# Designing a nanobody against ribosomal protein bS6

A tryptophan, the only one in the chain, marks the site of interest on small ribosomal subunit protein bS6 from Alphaproteobacteria. It sits on a β-strand, with other strands, a helix and several loops making up the surrounding surface. The binder is a nanobody (VHH). All structures and binding outcomes here are computed, not measured.

Target sequence: MPNYEHVFICRQDLTSAQAETIAEEFKGTLIDNGGKVFGTEYWGLRSIAYRMNKNRKGHYFMFKSESNSKAVAEMERLMNIHEDIMRFLTIKVKEHADGDSIMMNNKSKDDEERV

Starting nanobody: QVQLVESGGGSVQAGGSLRLSCAASGQTLSNYNIGWFRQAPGKEREGVAALIPGLDLLYYADSVKGRFTVSLDNAKNTVYLQMNSLKPEDTALYYCAAQEIRPGVRFDPGDFDYWGQGTQVTVSA

Predicted structure:
């Protein structure tokens, strides 16, 4: 099965615990549709858009998966209609990097990076 | 709609550098997700790097990470791809592409709406 990285942003007025519950629900969606989830990262409450006021923020999550295209499509469908999800991004990757992503090291926005 | 024109391609020896430009007209690029893609002869078009303003994030393919840098000049409405430490494997036709910002994004050629005509990069051994 292909490997993916999934980034999504929950609205800022949730607590981190509420946002984590949402992340667990989406990981469950992948698993229930035959996917595997290998790691989850919470990147914190961060600014979310070039075009938006810097005062707009969201809870950023990233998780790594090995999944089929149907399971990913179903999760994306649910994210797209979920009232608490502001944005999401799916990236197909060749393999998952070991260890934490660079975002877990609290780098400045100018040094932001992803696989 | 937005119109994209790439420039800056050329021939260079391995280890060299090139900077590609993607100039836009008709619309402001800061309102789009912007990707650089490349296609070598006989291969599928592949993602190289992306600027995703809606996520305040930059993406690079593993094959170019640490060597390529994407930047946006809002005043010139131009996206750049700085390519350093070039390898023969980087030889390809390079495209810039744009998609309108929306809640869900997939970094895949099929999800980009606007494309330039491409600029050739050739890296000799």
């Amino acid at each position: 099965m292909p490997n993916y990285e999934h980034v999504f942003i929950c609205r800022q007025d949730l607590t981190s615990a509420q946002a984590e519950t949402i992340a667990e629900e989406f990981k469950g969606t992948l698993i229930d549709n035959g996917g595997k989830v290998f790691g989850t990262e919470y990147w914190g409450l961060r600014s979310i858009a070039y075009r938006m006021n810097k005062n707009r923020k969201g809870h950023y999550f990233m998780f790594k998966s090995e999944s089929n295209s149907k399971a990913v499509a179903e999760m994306e469908r649910l994210m797209n209609i979920h009232e608490d999800i502001m944005r999401f991004l799916t990236i197909k990757v060749k393999e998952h990097a070991d260890g934490d992503s660079i975002m877990m090291n609290n780098k400045s926005k100018d040094d932001e990076e992803r696989v | 709609q937005v119109q994209l024109v790439e420039s800056g391609g050329g021939s260079v020896q391995a280890g060299g550098s090139l900077r590609l430009s993607c100039a836009a007209s008709g619309q402001t690029l800061s309102n789009y997700n912007i990707g650089w893609f490349r296609q070598a002869p006989g291969k599928e078009r592949e993602g190289v790097a992306a600027l995703i303003p809606g996520l305040d994030l930059l993406y690079y393919a593993d094959s170019v990470k640490g060597r390529f840098t994407v930047s946006l000049d809002n005043a010139k409405n131009t996206v750049y791809l700085q390519m350093n430490s070039l390898k023969p494997e980087d030889t390809a036709l390079y495209y810039c592409a744009a998609q309108e910002i929306r809640p869900g994004v997939r970094f895949d050629p099929g999800d980009f709406d606007y494309w330039g005509q491409g600029t050739q990069v050739t890296v000799s051994a």

Numbering runs sequentially along each chain and follows no antibody scheme. Every substitution is in the binder, and each trial is compared with the baseline, meaning the best design up to that point. The starting nanobody cannot be placed on the target with confidence.

## Trial 1: Asn31Gln/Arg106Tyr

Asn31Gln/Arg106Tyr renders the binder less potent in the prediction. The pair lengthens an amide side chain in CDR1 and trades a positive charge in CDR3 for an aromatic ring. Neither version docks reliably, so contacts cannot explain the drop or assign it to either substitution. The starting design remains the baseline.

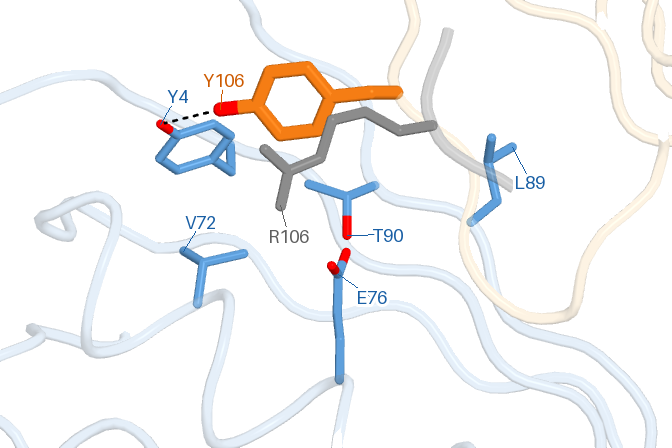
Close-up of Arg106Tyr near target Val72, Glu76 and Leu89, with the old side chain in gray, the new one in orange and target residues in blue. Each close-up shows one of several predicted models, with close polar atoms joined by dashes; a bond that most other predictions lack is treated as absent in the text.

## Trial 2: Tyr59Trp/Gly104Ala

As long as Tyr59Trp/Gly104Ala is included, the binder is expected to track the baseline closely. CDR2 gets a larger ring and CDR3 an extra methyl group, but the binding mode stays uncertain. That tells us little about what either position would tolerate in a defined interface, and neither change is kept.

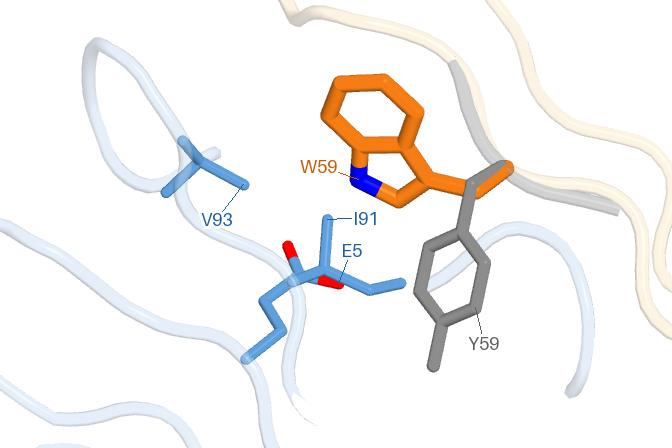
Tyr59Trp with target Glu5, Ile91 and Val93, the old binder laid onto the new pose.

## Trial 3: Asp56Asn

Asp56Asn probably improves binding, and by a large predicted margin. A credible complex now appears, in which this CDR2 asparagine hydrogen-bonds to the backbone of target Ser47 and rests against Ile48 and Ala49.

Aspartate and asparagine are nearly the same shape, but the amide is neutral and can donate a hydrogen bond. A plausible reading is that a carboxylate is costly to tuck against this stretch of target backbone. Asn56 goes into the baseline.

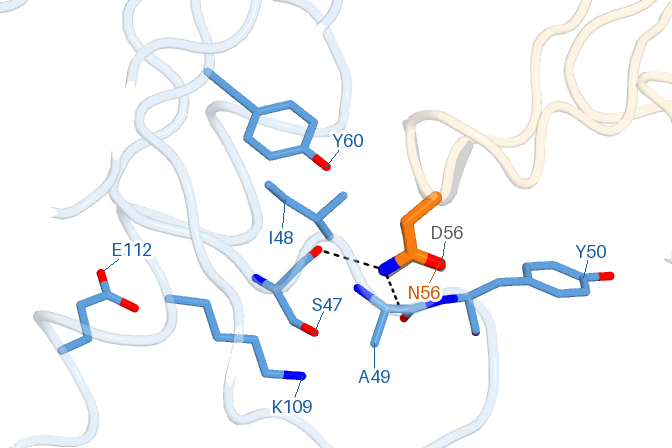
Asp56Asn beside target Ser47, Ile48, Ala49 and Tyr60.

## Trial 4: Arg106Pro

Arg106Pro renders the binder far less potent, according to the model. In the baseline, CDR3 Arg106 lies against Glu76 on the target helix and forms a salt bridge with it. With proline, the complex is no longer well defined. Proline removes the charge and also restricts the backbone, and either could be responsible. Arginine stays.

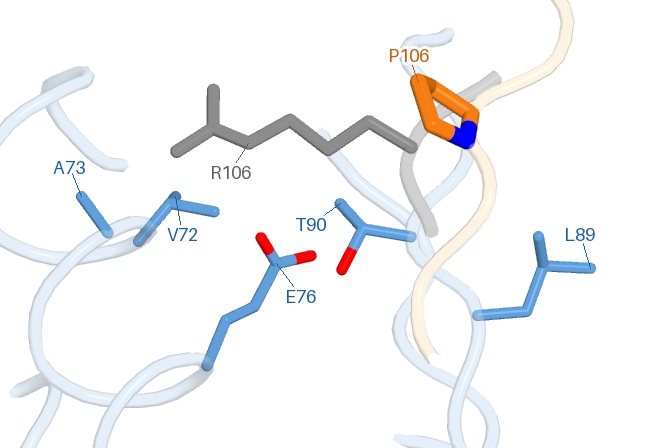
Arg106Pro with target Val72, Ala73, Glu76 and Leu89.

## Trial 5: Arg102Leu/Pro103Lys

With Arg102Leu/Pro103Lys included, the binder is predicted to outbind the baseline. Both positions are in CDR3. Residue 102 only grazes target Arg87, whether it is arginine or leucine. Pro103 makes a main-chain hydrogen bond with target Phe88, and Lys103 keeps that bond while reaching much further. It hydrogen-bonds to the backbone of target Met79, Asn80, His82 and Ile85, and lies along Asn80, Ile85, Met86 and Phe88.

The end of a helix exposes carbonyl oxygens that suit a lysine's ammonium group, so this looks like helix capping. Still, removing a positive charge near target Arg87 could help too, and the substitutions are not tested separately. Both are carried forward.

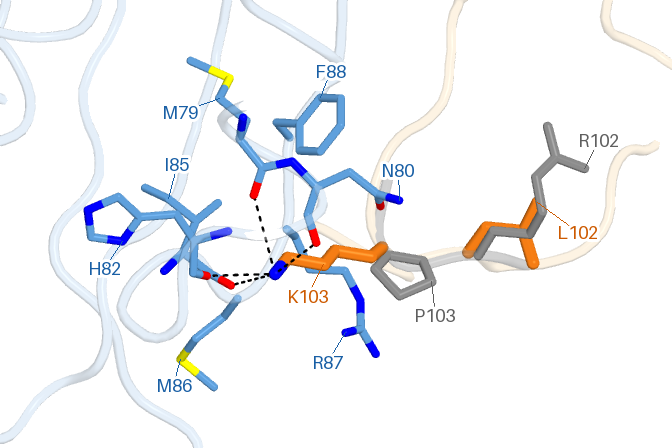
Arg102Leu/Pro103Lys with target Met79, Asn80, His82, Ile85, Arg87 and Phe88.

## Trial 6: Asn56Gln/Val105Ile

Asn56Gln/Val105Ile probably impairs binding, with a large computed loss. Gln56 still lies along target Ser47 to Ala49, but its hydrogen bond moves from the Ser47 backbone to that of Ala49. In CDR3, Ile105 preserves the valine's main-chain bonds to target Phe88 and Thr90 and its contact with Leu89.

The binder as a whole moves, however. Its Gly54 loses a backbone hydrogen bond to target Arg87, and its Leu55 leaves target Val7 and Phe88. Each substitution adds a carbon, and either might be nudging the loops out of place. The pair is discarded.

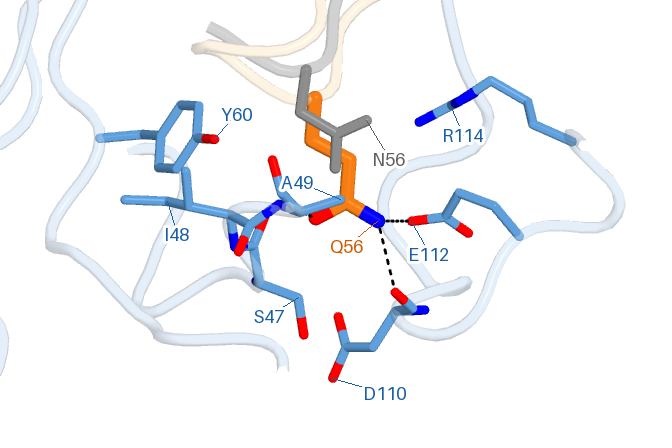
Asn56Gln with target Ser47, Ile48, Ala49 and Tyr60.

## Trial 7: Leu58Phe

Leu58Phe renders the binder neither more nor less potent in the model. CDR2 Leu58 only brushes target Ile102, and the phenylalanine makes similarly faint contact with Arg114 and Val115 at the target's C-terminus. The ring apparently finds no pocket to fill, and the baseline keeps leucine.

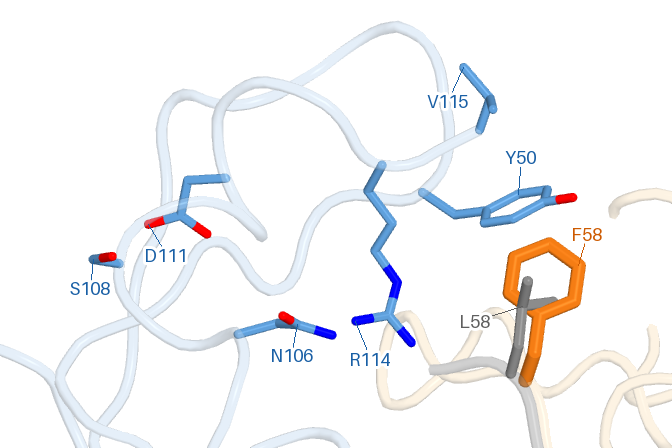
Leu58Phe with target Tyr50, Asp111, Arg114 and Val115.

## Trial 8: Leu102Pro

As long as Leu102Pro is included, the binder is expected to underperform the baseline badly. Leu102 hardly meets target Arg87, yet replacing it leaves the binder without a reliable placement. So slight a contact cannot readily explain this. More likely, proline distorts CDR3 just before the stretch that pairs with the target strand. Leucine is retained.

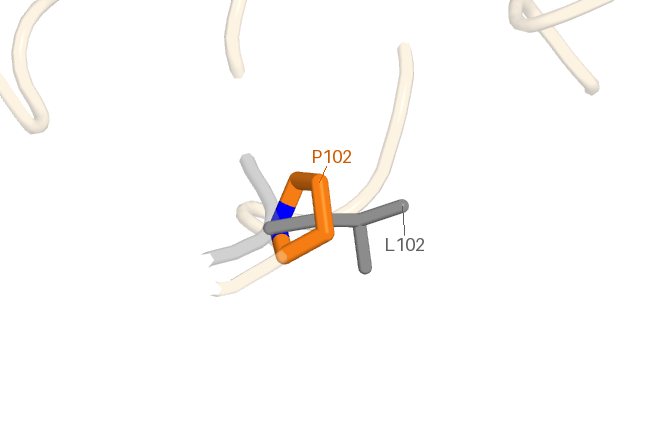
Leu102Pro, with no target residue close enough to be drawn.

## Trial 9: Leu58Val

Leu58Val probably makes no difference to predicted binding. The smaller side chain exchanges a glancing contact with target Ile102 for one with Met103. Since a larger residue is also neutral here, position 58 seems to carry little of the interface. The baseline is unchanged.

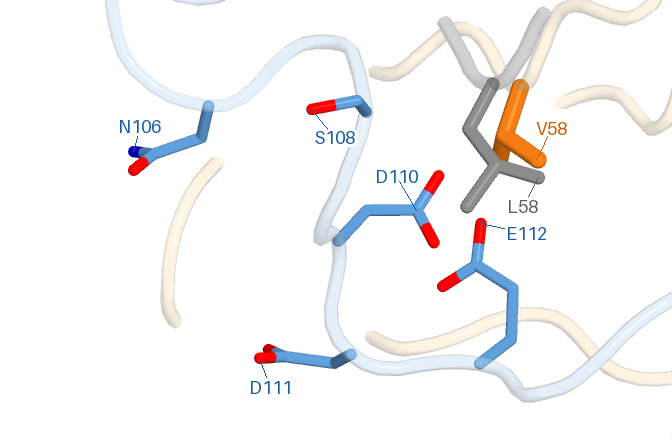
Leu58Val near target Asn106, Ser108, Asp110, Asp111 and Glu112.

## Trial 10: Leu58Phe/Tyr59Phe

Leu58Phe/Tyr59Phe renders the modelled binder less potent, even though it gains contacts. Phe58 settles against target Glu112 and Arg114 and makes main-chain hydrogen bonds with Glu113 and Val115. Phe59 keeps the tyrosine's contact with target Ile91 and adds Val115. Elsewhere in CDR2, Gly54 bonds to the backbone of target Ala49, Leu55 meets Tyr60, and Asn56 meets Glu112.

In exchange, binder Gly54 lets go of target Arg87, and Leu55 loses Val7 and Phe88. Contacts with the charged, presumably flexible tail may be a poor substitute for those on the sheet. Leu58Phe alone is neutral, which points to the missing tyrosine hydroxyl or to the combination. Neither change is kept.

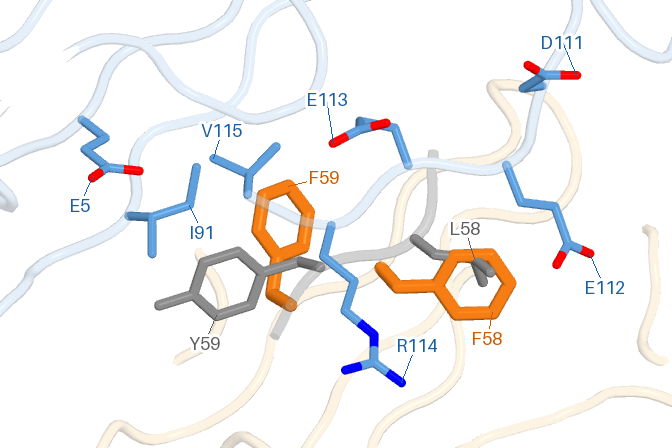
Leu58Phe/Tyr59Phe with target Ile91 and the tail from Asp111 to Val115.

## Trial 11: Gly54Asn

With Gly54Asn included, the binder should track the baseline closely in predicted affinity. CDR2 Gly54 offers target Arg87 a backbone hydrogen bond, whereas the asparagine leans against that residue instead. One interaction seems to stand in for the other, and the baseline keeps glycine.

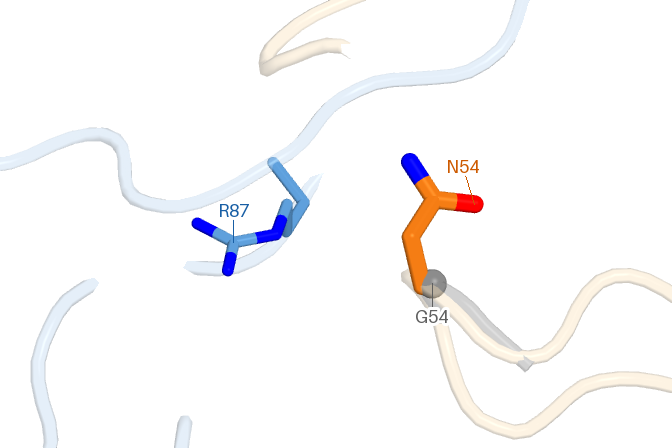
Gly54Asn beside target Arg87.

## Trial 12: Gly104Asn

Gly104Asn probably impairs binding, and the predicted loss is severe. CDR3 Gly104 sits lightly against target Asn80 and Phe88. Asparagine presses more closely on Phe88, but the binder is displaced: Leu55 comes away from target Val7 and Phe88, and framework Glu46 loses its salt bridge with target Lys94.

Glycine may be valuable here because it takes up so little room, or because it permits an unusual backbone conformation. It stays in the baseline.

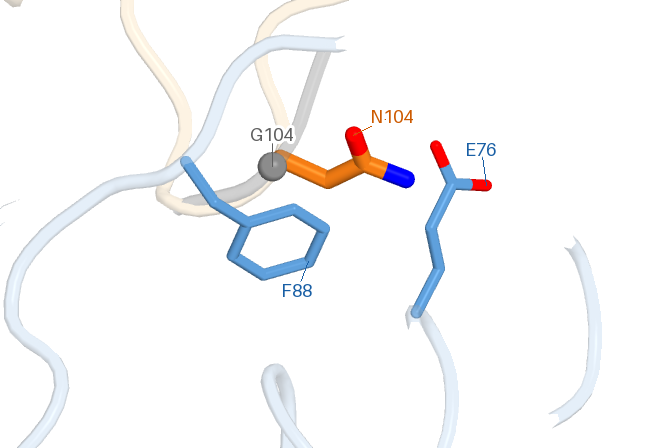
Gly104Asn with target Glu76 and Phe88.

## Trial 13: Leu58Met/Gly104Leu

Leu58Met/Gly104Leu renders the binder less potent by the model's estimate. Met58 merely skims target Glu113, in place of the leucine's faint contact with Ile102. Leu104 fits against target Glu76 and Phe88, while binder Leu55 again loses Phe88.

Given the tolerance seen at position 58 and the result with Asn104, bulk at 104 is the likelier cause, though this pair does not isolate it. Both substitutions are dropped.

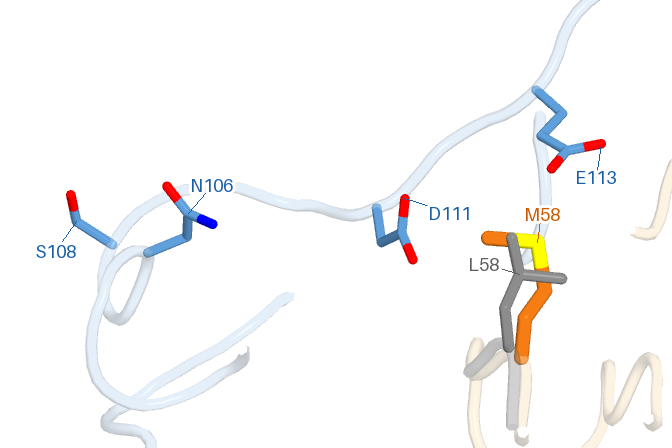
Leu58Met with target Asn106, Ser108, Asp111 and Glu113.

## Trial 14: Asn56Asp

As long as Asn56Asp is included, the binder is predicted to fall far short of the baseline. The hydrogen bond to the target Ser47 backbone and the contact with Ile48 disappear, leaving aspartate only loosely near Ser47 and Tyr60.

The binder also changes position, with Gly54 losing target Arg87, Leu55 losing Phe88, and Leu57 losing Tyr60. This reversal supports the reading from trial 3, now with a different CDR3. Asn56 remains.

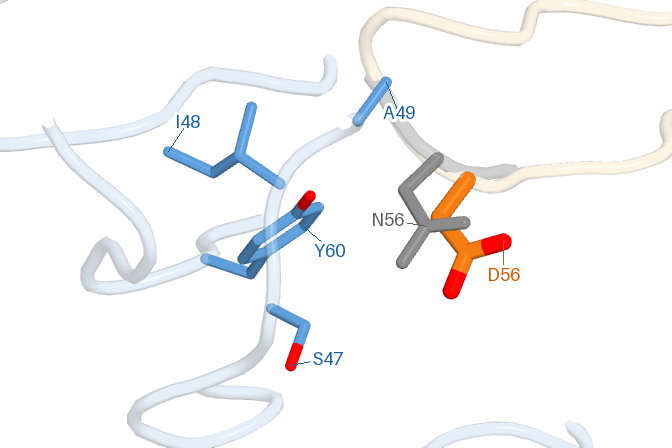
Asn56Asp with target Ser47, Ile48, Ala49 and Tyr60.

## Trial 15: Leu55Phe/Asn56Asp

Leu55Phe/Asn56Asp probably makes no net difference to binding in the model. Asp56 again lacks the bond to target Ser47 and now rests on Ala49. Phe55 retains the leucine's contacts with target Val7, Ile9, Arg87, Phe88 and Leu89, along with its backbone hydrogen bond to Tyr60, and extends its packing to Phe8 and Tyr60. Binder Ile101 picks up target Tyr50, while Leu57 loses Tyr60.

Comparison with trial 14 shows that Leu55Phe offsets the predicted cost of aspartate, perhaps by covering the hydrophobic sheet more fully. Whether it would help alongside Asn56 is untested. The baseline does not change.

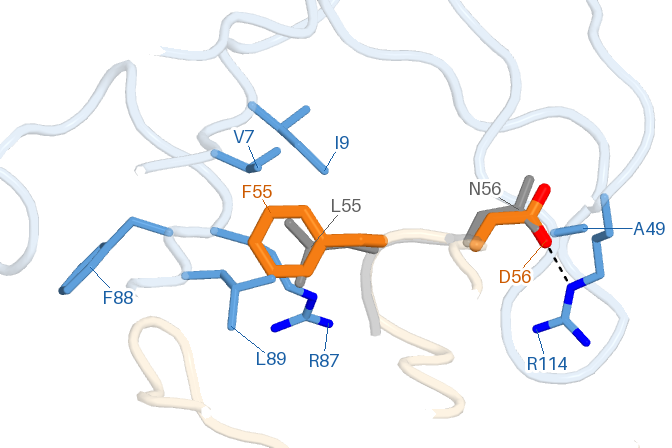
Leu55Phe/Asn56Asp with target Val7, Ile9, Ala49, Arg87, Phe88 and Leu89.

## Trial 16: Ile52Phe

Ile52Phe renders the binder more potent in the prediction. CDR2 Ile52 scarcely reaches target Leu89, whereas phenylalanine makes solid contact with it. The ring plausibly closes a hydrophobic gap over the strand. Binder Leu55 gives up its contact with target Val7, so that contact is evidently not essential by itself. Phe52 joins the baseline.

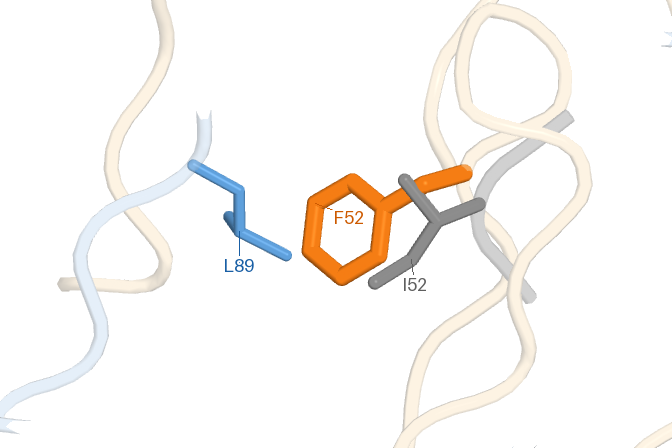
Ile52Phe beside target Leu89.

## Trial 17: Asn56Thr

With Asn56Thr included, the binder is expected to stay level with the baseline. Asparagine here bonds to the backbone of target Ser47 and touches Ala49, while threonine bonds to the Ala49 backbone instead. Binder Gly54 loses its hydrogen bond to target Arg87 without an evident penalty. A small neutral donor seems adequate at 56, though the baseline keeps asparagine.

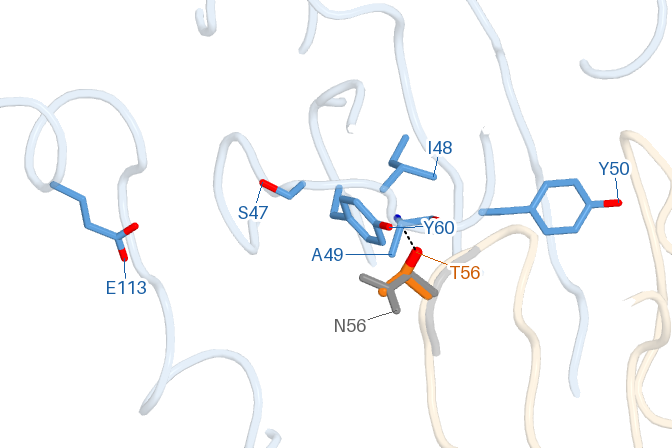
Asn56Thr with target Ser47, Ile48, Ala49 and Tyr50.

## Trial 18: Asn56His

Asn56His probably makes no difference to computed binding. Histidine preserves the hydrogen bond to the target Ser47 backbone and leans on Ile48 rather than Ala49. Its ring can donate a hydrogen bond much as an amide does, which would explain the match. Asn56 again stays.

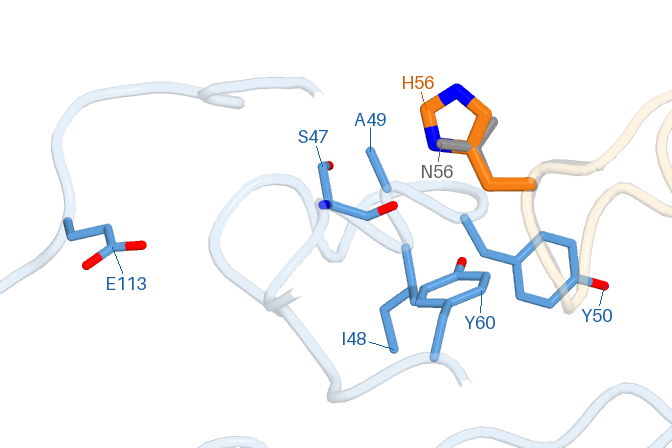
Asn56His with target Ser47, Ile48, Ala49 and Tyr60.

## Trial 19: Phe52Gly/Arg106Leu

Phe52Gly/Arg106Leu renders the binder much less potent as modelled. It removes both the ring that covers target Leu89 and the charge that pairs with target Glu76, and no dependable binding mode survives. Earlier trials suggest that both positions matter, but this one cannot divide the loss between them. The pair is rejected.

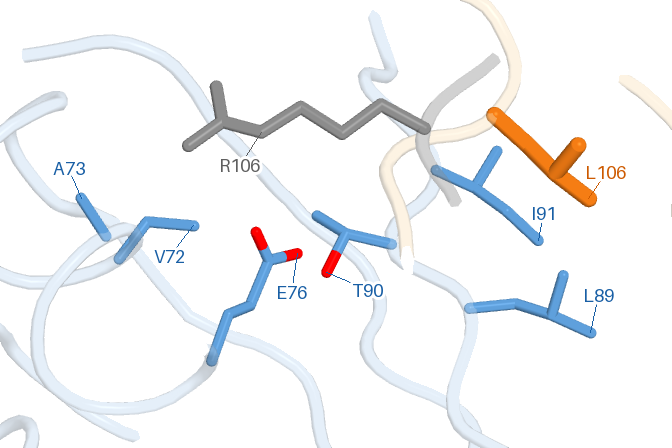
Arg106Leu with target Val72, Glu76, Leu89 and Thr90.

## The final design

The best design overall is the one from trial 16, which carries Ile52Phe/Asp56Asn/Arg102Leu/Pro103Lys. It is predicted to bind far better than the starting nanobody, and its interface is modelled with confidence.

Final sequence: QVQLVESGGGSVQAGGSLRLSCAASGQTLSNYNIGWFRQAPGKEREGVAALFPGLNLLYYADSVKGRFTVSLDNAKNTVYLQMNSLKPEDTALYYCAAQEILKGVRFDPGDFDYWGQGTQVTVSA

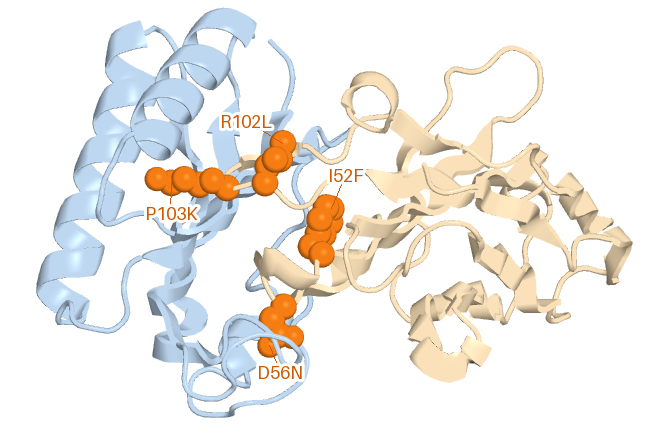
The whole final complex, with the target in pale blue, the binder in pale orange and side chains that differ from the start as orange spheres.

## What this target wants from a binder

The predictions favor hydrophobic CDR2 side chains spread across the target's sheet. Binder Phe52 covers target Leu89, and Leu55 meets Ile9 and Arg87 to Leu89. Leu57 lies on target Val7, Trp43 and Tyr60, and Tyr59 on Ile91. At binder position 56, a neutral hydrogen-bond donor facing the backbone of target Ser47 to Ala49 is preferred. Asparagine, threonine and histidine do about equally well, although glutamine fares poorly in the one pair that contains it.

In CDR3, the favored arrangement pairs binder Lys103, Val105 and Phe107 with the main chain of target Phe88 and Thr90. Long, positive side chains flank that pairing, with Lys103 reaching the backbone at the end of the target helix and Arg106 meeting Glu76. Further out, binder Asn31 hydrogen-bonds to target Arg51, and framework Glu46 forms a salt bridge with target Lys94.

The predictions argue against proline at binder positions 102 and 106, bulky replacements for Gly104, and aspartate at 56 unless Phe55 is there to compensate. Position 58 tolerates different hydrophobic residues, and position 54 accepts asparagine. Extra contacts with the target's tail bring no predicted benefit when they come at the expense of the hold on the sheet.